# Designing a nanobody against Stachybotrys thioredoxin

The target is thioredoxin from Stachybotrys: MTVHNIQSFQDYKDTLSAHPNVLIDFYATWCGPCKVIAPLLVQCGPYPSTSTHSNEDKFKDIYFAKVDIEEVPDLATELGIRAMPTLVLFKNGEKLEETVGPNPTTLPSFIQKAL

The starting nanobody, numbered sequentially along its chain, is: QVQLVESGGGLVQSGDSLRLSCTASGRTVSYKLMGWYRQAPGKRRELVADISDGGSTKYADSVKGRFTISRDNTKDTVYLQMNSLKPEDTAVYYCNAEPANIPVDYWGKGTQVTVSS

Folding the sequences together gives this model.
């Protein structure tokens, strides 16, 4: 799975400016539950930019990104991230919704809120 | 929502002891794992110790024999007894908890432990 890796607060702002609908996965390498989310993101369909997920088109207008909170700690602080995995959905540069610990049955409906 | 509140941090001298405590509140859930991570300036957060609801423990090699983790399931509280503290133990210590029924890891704001030589 190829998901845009946000590496700075500026990269985050640039990503939101470039894409009207963005889903960001906030994770850490020490977080056991975070490993559950990666397969679920793959199941949501192809990403328009660099995804290998070509046969699922449901969320083609959603830009998928990820943030390691230890690499970009100022962003995690700004957004108040205190649980992981946390998914945050953005529309037109503004936070629309967030969810903690998503599962296969709720993830598609969460992402669909941006559409 | 679950909130984790750490206490017990402070400034101590090399060789001293501290006891950290952390209470999880907000929801009526059980926790399959509670524990402590620490982060020194310029370093990534690392596991210090964790303890399962059944009492199984895991420790980082750097703290074995000096630190003891325990928990009180009736209070949803985890403790870290830190003995023979060294300057290299200086860090922000974060409590974490994993609920039994949700794939999520909660953590608190952290408490500073500073060990002077």
């Amino acid at each position: 799975m190829t998901v845009h890796n946000i590496q700075s607060f500026q990269d985050y702002k640039d990503t939101l400016s470039a894409h009207p609908n963005v889903l960001i996965d906030f994770y850490a390498t020490w977080c056991g539950p975070c490993k559950v989310i990666a397969p679920l993101l793959v199941q949501c369909g192809p990403y328009p930019s660099t995804s290998t997920h070509s046969n699922e088109d449901k969320f083609k207008d959603i830009y998928f990104a990820k943030v390691d909170i230890e690499e970009v700690p100022d962003l995690a602080t700004e957004l108040g991230i205190r649980a992981m995995p946390t998914l945050v959905l953005f529309k037109n540069g503004e936070k629309l919704e967030e969810t903690v610990g998503p599962n296969p049955t709720t993830l598609p409906s969460f992402i669909q809120k941006a559409l | 929502q679950v909130q984790l509140v750490e206490s017990g941090g402070g400034l101590v001298q090399s060789g001293d002891s501290l006891r950290l405590s952390c209470t999880a509140s907000g929801r009526t859930v059980s926790y399959k794992l509670m524990g402590w991570y620490r982060q020194a300036p310029g370093k990534r957060r690392e596991l210090v110790a964790d303890i399962s609801d059944g009492g199984s423990t895991k420790y980082a090699d750097s703290v074995k024999g000096r630190f003891t983790i325990s928990r009180d399931n009736t209070k949803d509280t985890v403790y870290l007894q830190m003995n023979s503290l060294k300057p290299e133990d200086t860090a922000v210590y974060y409590c974490n908890a994993e609920p039994a029924n949700i794939p999520v890891d909660y953590w608190g704001k952290g408490t500073q432990v500073t060990v002077s030589s």

All structures and outcomes here are computed rather than measured, with each swap's effect inferred from how a structure prediction model rates the interface.

## 1. Position 104

In the binder's CDR3 loop, V104 rests against the target's V100. What happens with a swap of V to Y at position 104?

Predicted affinity is lower, so the starting design remains the running best. The variant cannot be placed reliably on the target, leaving the cause unclear.

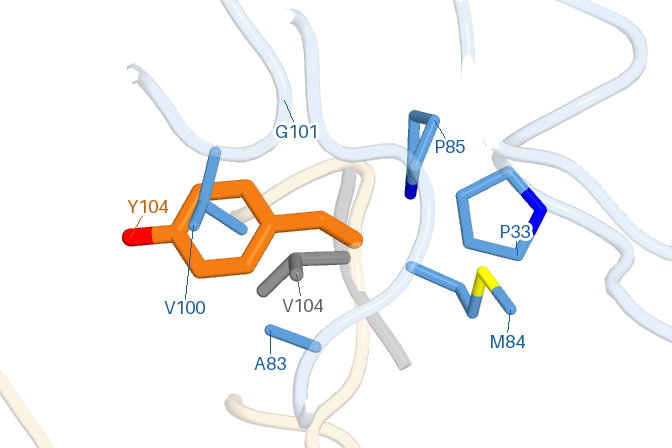
V to Y at position 104, with the old side chain gray, the new one orange, and target residues, including V100 and G101, blue. These views use one predicted model apiece and draw its polar contacts as dashes; the text follows the consensus of the predictions, so the two can differ.

## 2. Position 104

How does V to I at position 104 fare at the same contact with target V100?

It also ranks lower, with no dependable pose. Isoleucine adds just one carbon, so space here may be tight.

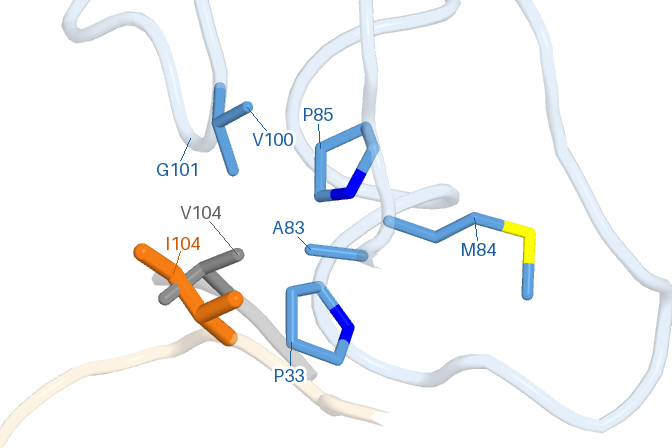
V to I at position 104, near target M84, V100 and G101.

## 3. Position 103

Binder P103 only grazes target P33, M84, P85, G101 and P102. What does P to L at position 103 do?

The swap is predicted to strengthen binding and joins the running best. Leucine reaches V36 and P104 in the target's helices, probably covering nonpolar surface that proline's compact ring cannot.

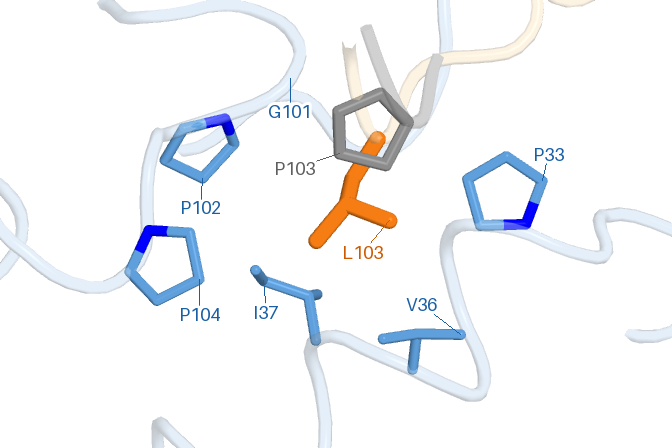
P to L at position 103, near target V36 and P104.

## 4. Positions 103 and 106

Binder L103 now meets target V36 and P104, while binder Y106 lies against target A83. What follows from L to R at position 103 with Y to T at position 106?

The pair is expected to reduce affinity and is dropped. No trustworthy pose emerges; a charge on a nonpolar patch or the lost ring could be responsible.

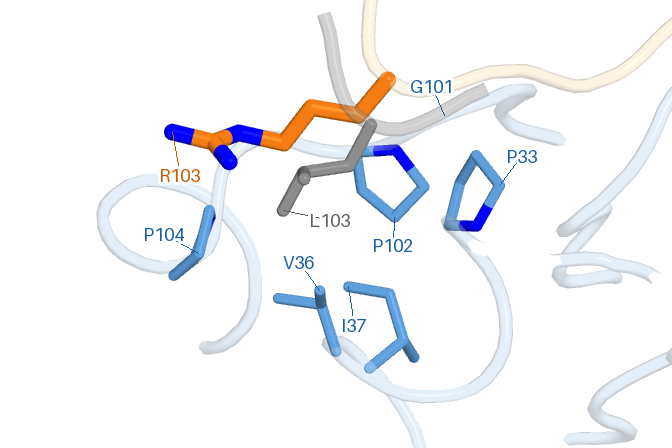
L to R at position 103, near target V36 and P104.

## 5. Positions 104 and 105

Binder V104 touches target V100 and G101. Its neighbor D105 touches target P33 and forms a backbone-to-backbone hydrogen bond with target M84. What about V to P at position 104 with D to N at position 105?

Predicted affinity is much lower, and the pose is uncertain. Proline might distort the backbone beside that bond, though neither swap is isolated.

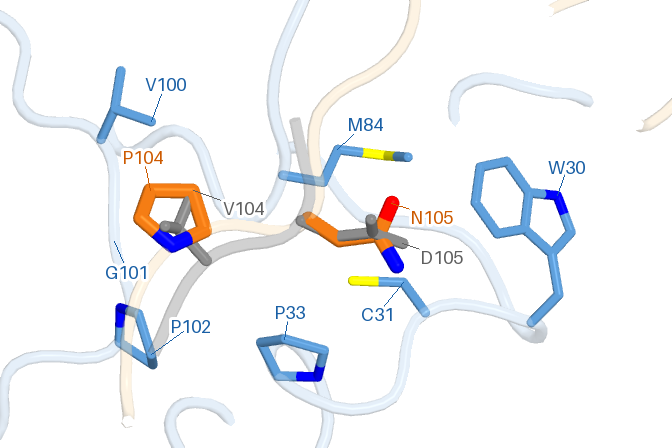
V to P at position 104 and D to N at position 105, near target P33, M84 and V100.

## 6. Positions 53 and 102

Binder D53, in CDR2, has no lasting target contact, and binder I102 just brushes target G101. How do D to N at position 53 and I to K at position 102 fare?

The variant ranks higher, and both swaps carry forward. K102 lies against target G101 and hydrogen-bonds to the backbone of target V100, while N53 stays unengaged. That points toward lysine without proving its role.

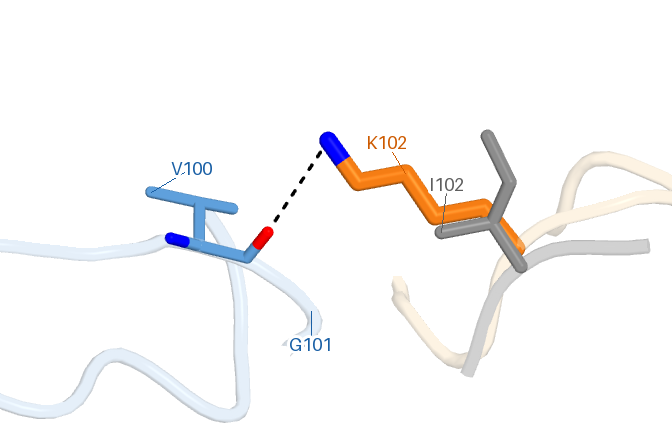
I to K at position 102, near target V100 and G101.

## 7. Positions 104 and 106

Binder V104 contacts target V100 and G101, and binder Y106 contacts target A83. What comes of V to I at position 104 with Y to P at position 106?

Together they are predicted to destabilize the complex greatly, and no reliable pose results. Isoleucine already ranks lower alone; proline may add backbone strain.

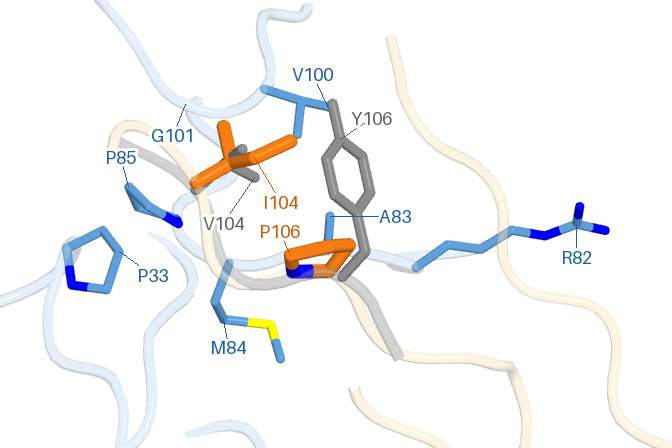
V to I at position 104 and Y to P at position 106, near target A83 and V100.

## 8. Position 102

Binder K102 engages the target's V100 backbone and G101. What does K to N at position 102 change?

Predicted affinity is far lower, so lysine stays. Asparagine only skims target P33. Binder Y37 also loses its hydrogen bond to the target's W30 backbone, and binder E98 and L103 leave target P33 and V36, respectively. The short polar side chain may unsettle the wider pose.

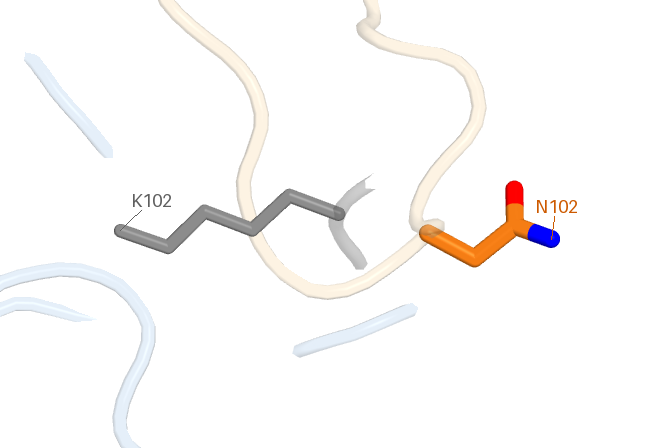
K to N at position 102, with the old binder laid onto the new pose and no target residue close enough to draw.

## 9. Position 106

Binder Y106 sits against target A83. What is the effect of Y to D at position 106?

This swap is expected to reduce affinity sharply. The pose is unresolved, but a small charged group plausibly substitutes poorly for a ring against alanine.

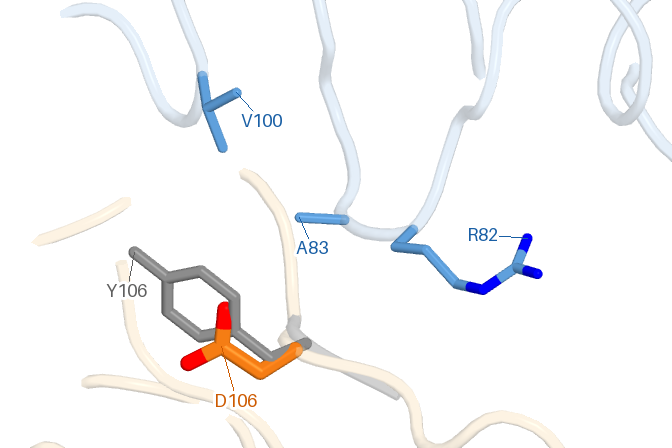
Y to D at position 106, laid onto the earlier design's pose near target R82, A83 and V100.

## 10. Positions 100 and 105

Binder A100 has no persistent target contact, while binder D105 meets target P33 and the M84 backbone. What about A to S at position 100 with D to L at position 105?

Predicted affinity is higher, making this the running best. S100 stays unengaged. L105 keeps the backbone bond and covers target W30, C31 and P33, a nonpolar patch that probably suits leucine better than aspartate, though the swaps are not separated.

Elsewhere, binder L103 leaves target V36, binder V104 leaves target V100, and binder K109 no longer sits near the like-charged target R82.

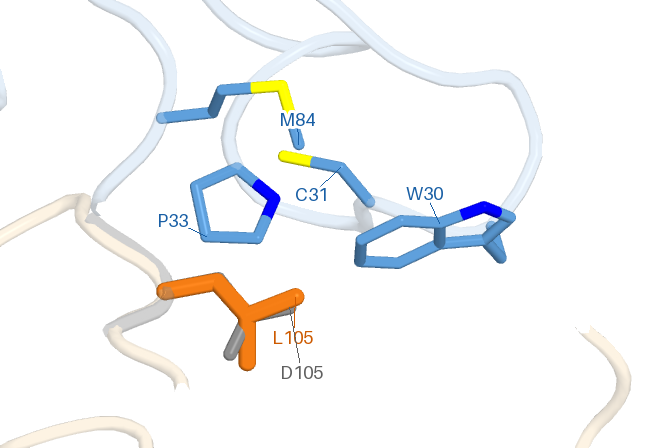
D to L at position 105, near target W30, C31, P33 and M84.

## 11. Positions 104 and 105

Binder V104 now touches target G101, and L105 covers the target's W30 patch. How do V to A at position 104 and L to E at position 105 fare?

The variant ranks far lower. Alanine makes only glancing contacts. Glutamate keeps the backbone bond and adds a hydrogen bond to the target's G32 backbone, but loses W30. Binder Y37, E98 and K102 lose contacts, Y106 gains target V100, and K109 returns beside target R82. Lost nonpolar contact may outweigh the new bond.

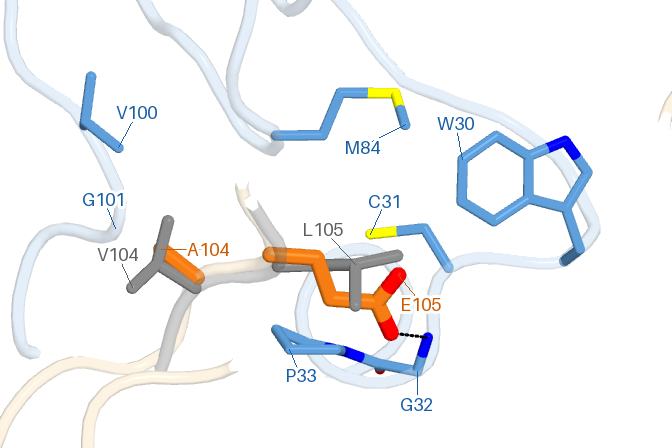
V to A at position 104 and L to E at position 105, near target W30, G32 and G101.

## 12. Position 102

Binder K102 still bonds to the target's V100 backbone and touches its G101. What happens with K to L at position 102?

Predicted affinity is about unchanged, and lysine is retained. Leucine makes no consistent contact, while binder L103 regains target V36. Lysine's bond therefore seems dispensable, and its loss alone is unlikely to explain the asparagine result.

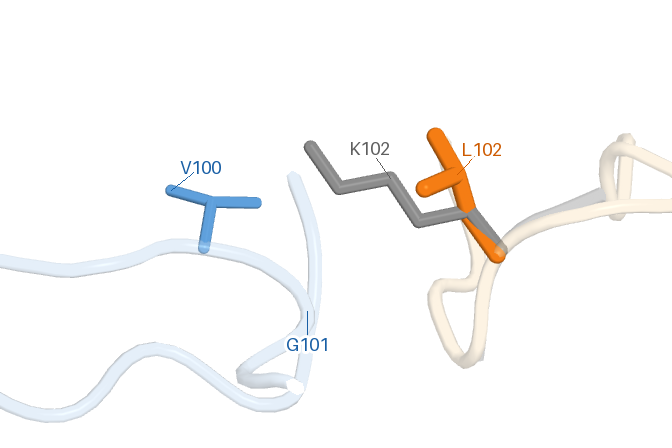
K to L at position 102, near target V100 and G101.

## 13. Positions 104 and 105

With binder V104 on target G101 and L105 on the target's W30 patch, what follows from V to H at position 104 and L to Y at position 105?

They are predicted to weaken binding greatly. No credible pose is found; two rings may crowd this stretch.

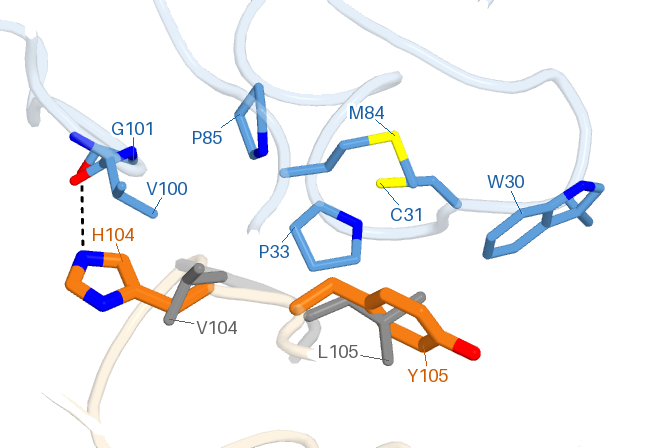
V to H at position 104 and L to Y at position 105, near target W30, M84 and G101.

## 14. Position 106

Binder Y106 still leans on target A83. What does Y to H at position 106 do?

The variant ranks about level, so tyrosine stays. Histidine keeps the A83 contact, suggesting that a flat ring suffices. Binder L103 regains target V36, while binder R44 loses its salt bridge to target E70.

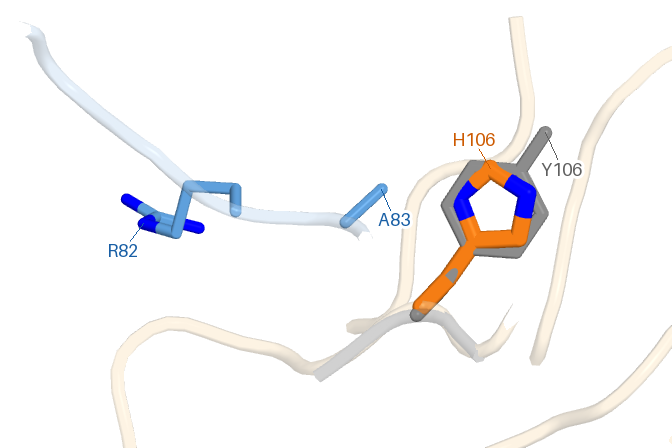
Y to H at position 106, near target R82 and A83.

## 15. Position 96

Binder N96 makes only faint contact with target W30. How does N to S at position 96 fare?

It is expected to enhance affinity and enters the running best. Serine has no lasting target contact, although binder L103 regains target V36. That contact also returns in variants with unchanged rank, so contacts do not readily explain the gain.

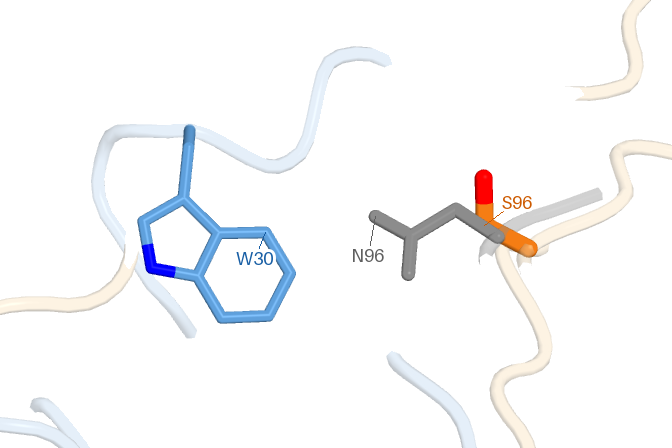
N to S at position 96, near target W30.

## 16. Positions 104 and 105

Binder V104 touches target G101, and binder L105 meets target W30, C31 and P33. What about V to P at position 104 with L to F at position 105?

Predicted affinity is much lower. Proline touches target V100 and G101; phenylalanine keeps target W30 and the M84 bond but loses C31 and P33. Binder Y37 and K102 lose their hydrogen bonds, and L103 leaves target V36, suggesting a displaced loop.

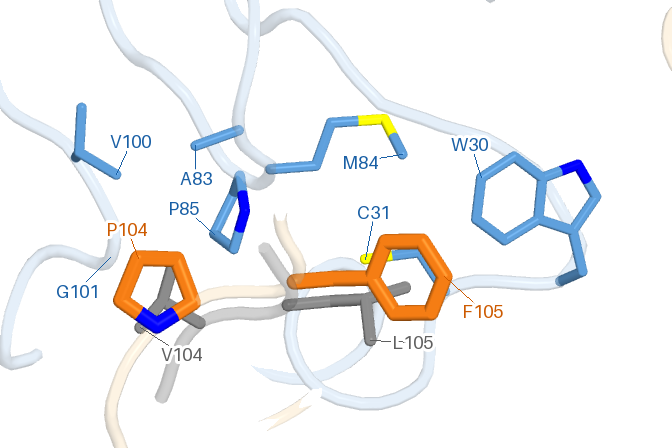
V to P at position 104 and L to F at position 105, near target W30, M84 and V100.

## 17. Positions 98 and 103

Binder E98 rests on target P33, and binder L103 on target V36 and P104. What comes of E to V at position 98 with L to M at position 103?

The pair ranks lower. Valine loses steady contact, methionine shifts to target P33, and binder V104 leaves target G101. Giving up the helical patch may be the cost, though either swap could contribute.

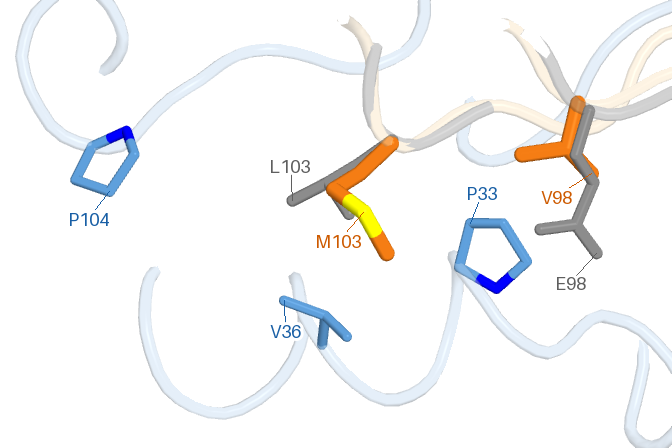
E to V at position 98 and L to M at position 103, near target P33, V36 and P104.

## 18. Positions 103 and 105

Binder L103 covers target V36 and P104, and L105 the target's W30 patch. What do L to N at position 103 and L to S at position 105 do?

They are predicted to destabilize the complex. Asparagine merely grazes the target, and serine keeps only target P33 and the M84 bond. These polar side chains likely bury too little nonpolar surface.

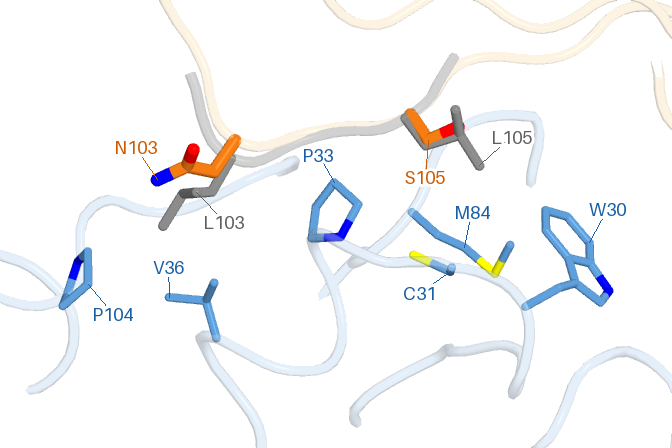
L to N at position 103 and L to S at position 105, near target W30, P33 and V36.

## What this target wants

The overall best is variant 15, which ranks far higher than the start and has a confidently predicted interface. It carries N53, S96, S100, K102, L103 and L105.

Its sequence is: QVQLVESGGGLVQSGDSLRLSCTASGRTVSYKLMGWYRQAPGKRRELVADISNGGSTKYADSVKGRFTISRDNTKDTVYLQMNSLKPEDTAVYYCSAEPSNKLVLYWGKGTQVTVSS

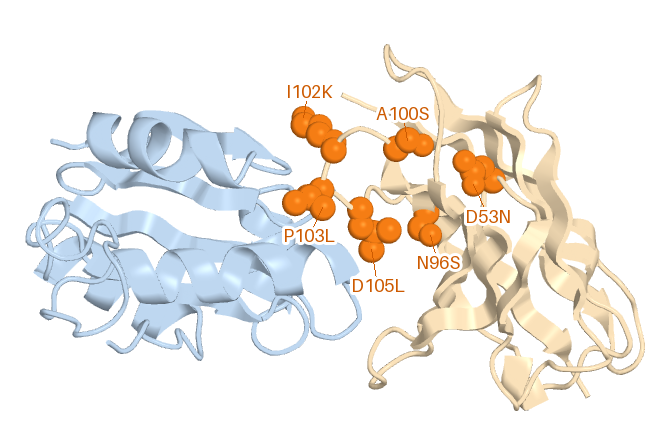
The final complex, with the target pale blue, the binder pale orange and side chains that differ from the start as orange spheres.

The modelled interface rests partly on framework residues that no variant changes. Binder Y37, R45 and W107 surround target W30, and binder R44 forms salt bridges with target D68 and E71. W107 also lies against target I69 and I81 through M84, pairing backbones with R82.

In the binder's CDR3, the predictions favor leucine at 103 against target V36 and P104, and leucine at 105 against target W30, C31 and P33, with its backbone bonded to M84. They also favor valine at binder position 104, a ring at 106, serine at 96, and lysine or leucine at 102, with E98 kept beside target P33.

They disfavor larger side chains at 104, asparagine at 102 and aspartate at 106. On the weaker evidence of paired swaps, they also disfavor proline at 104 or 106, polar or charged groups at 103 and 105, and aromatic rings at 105.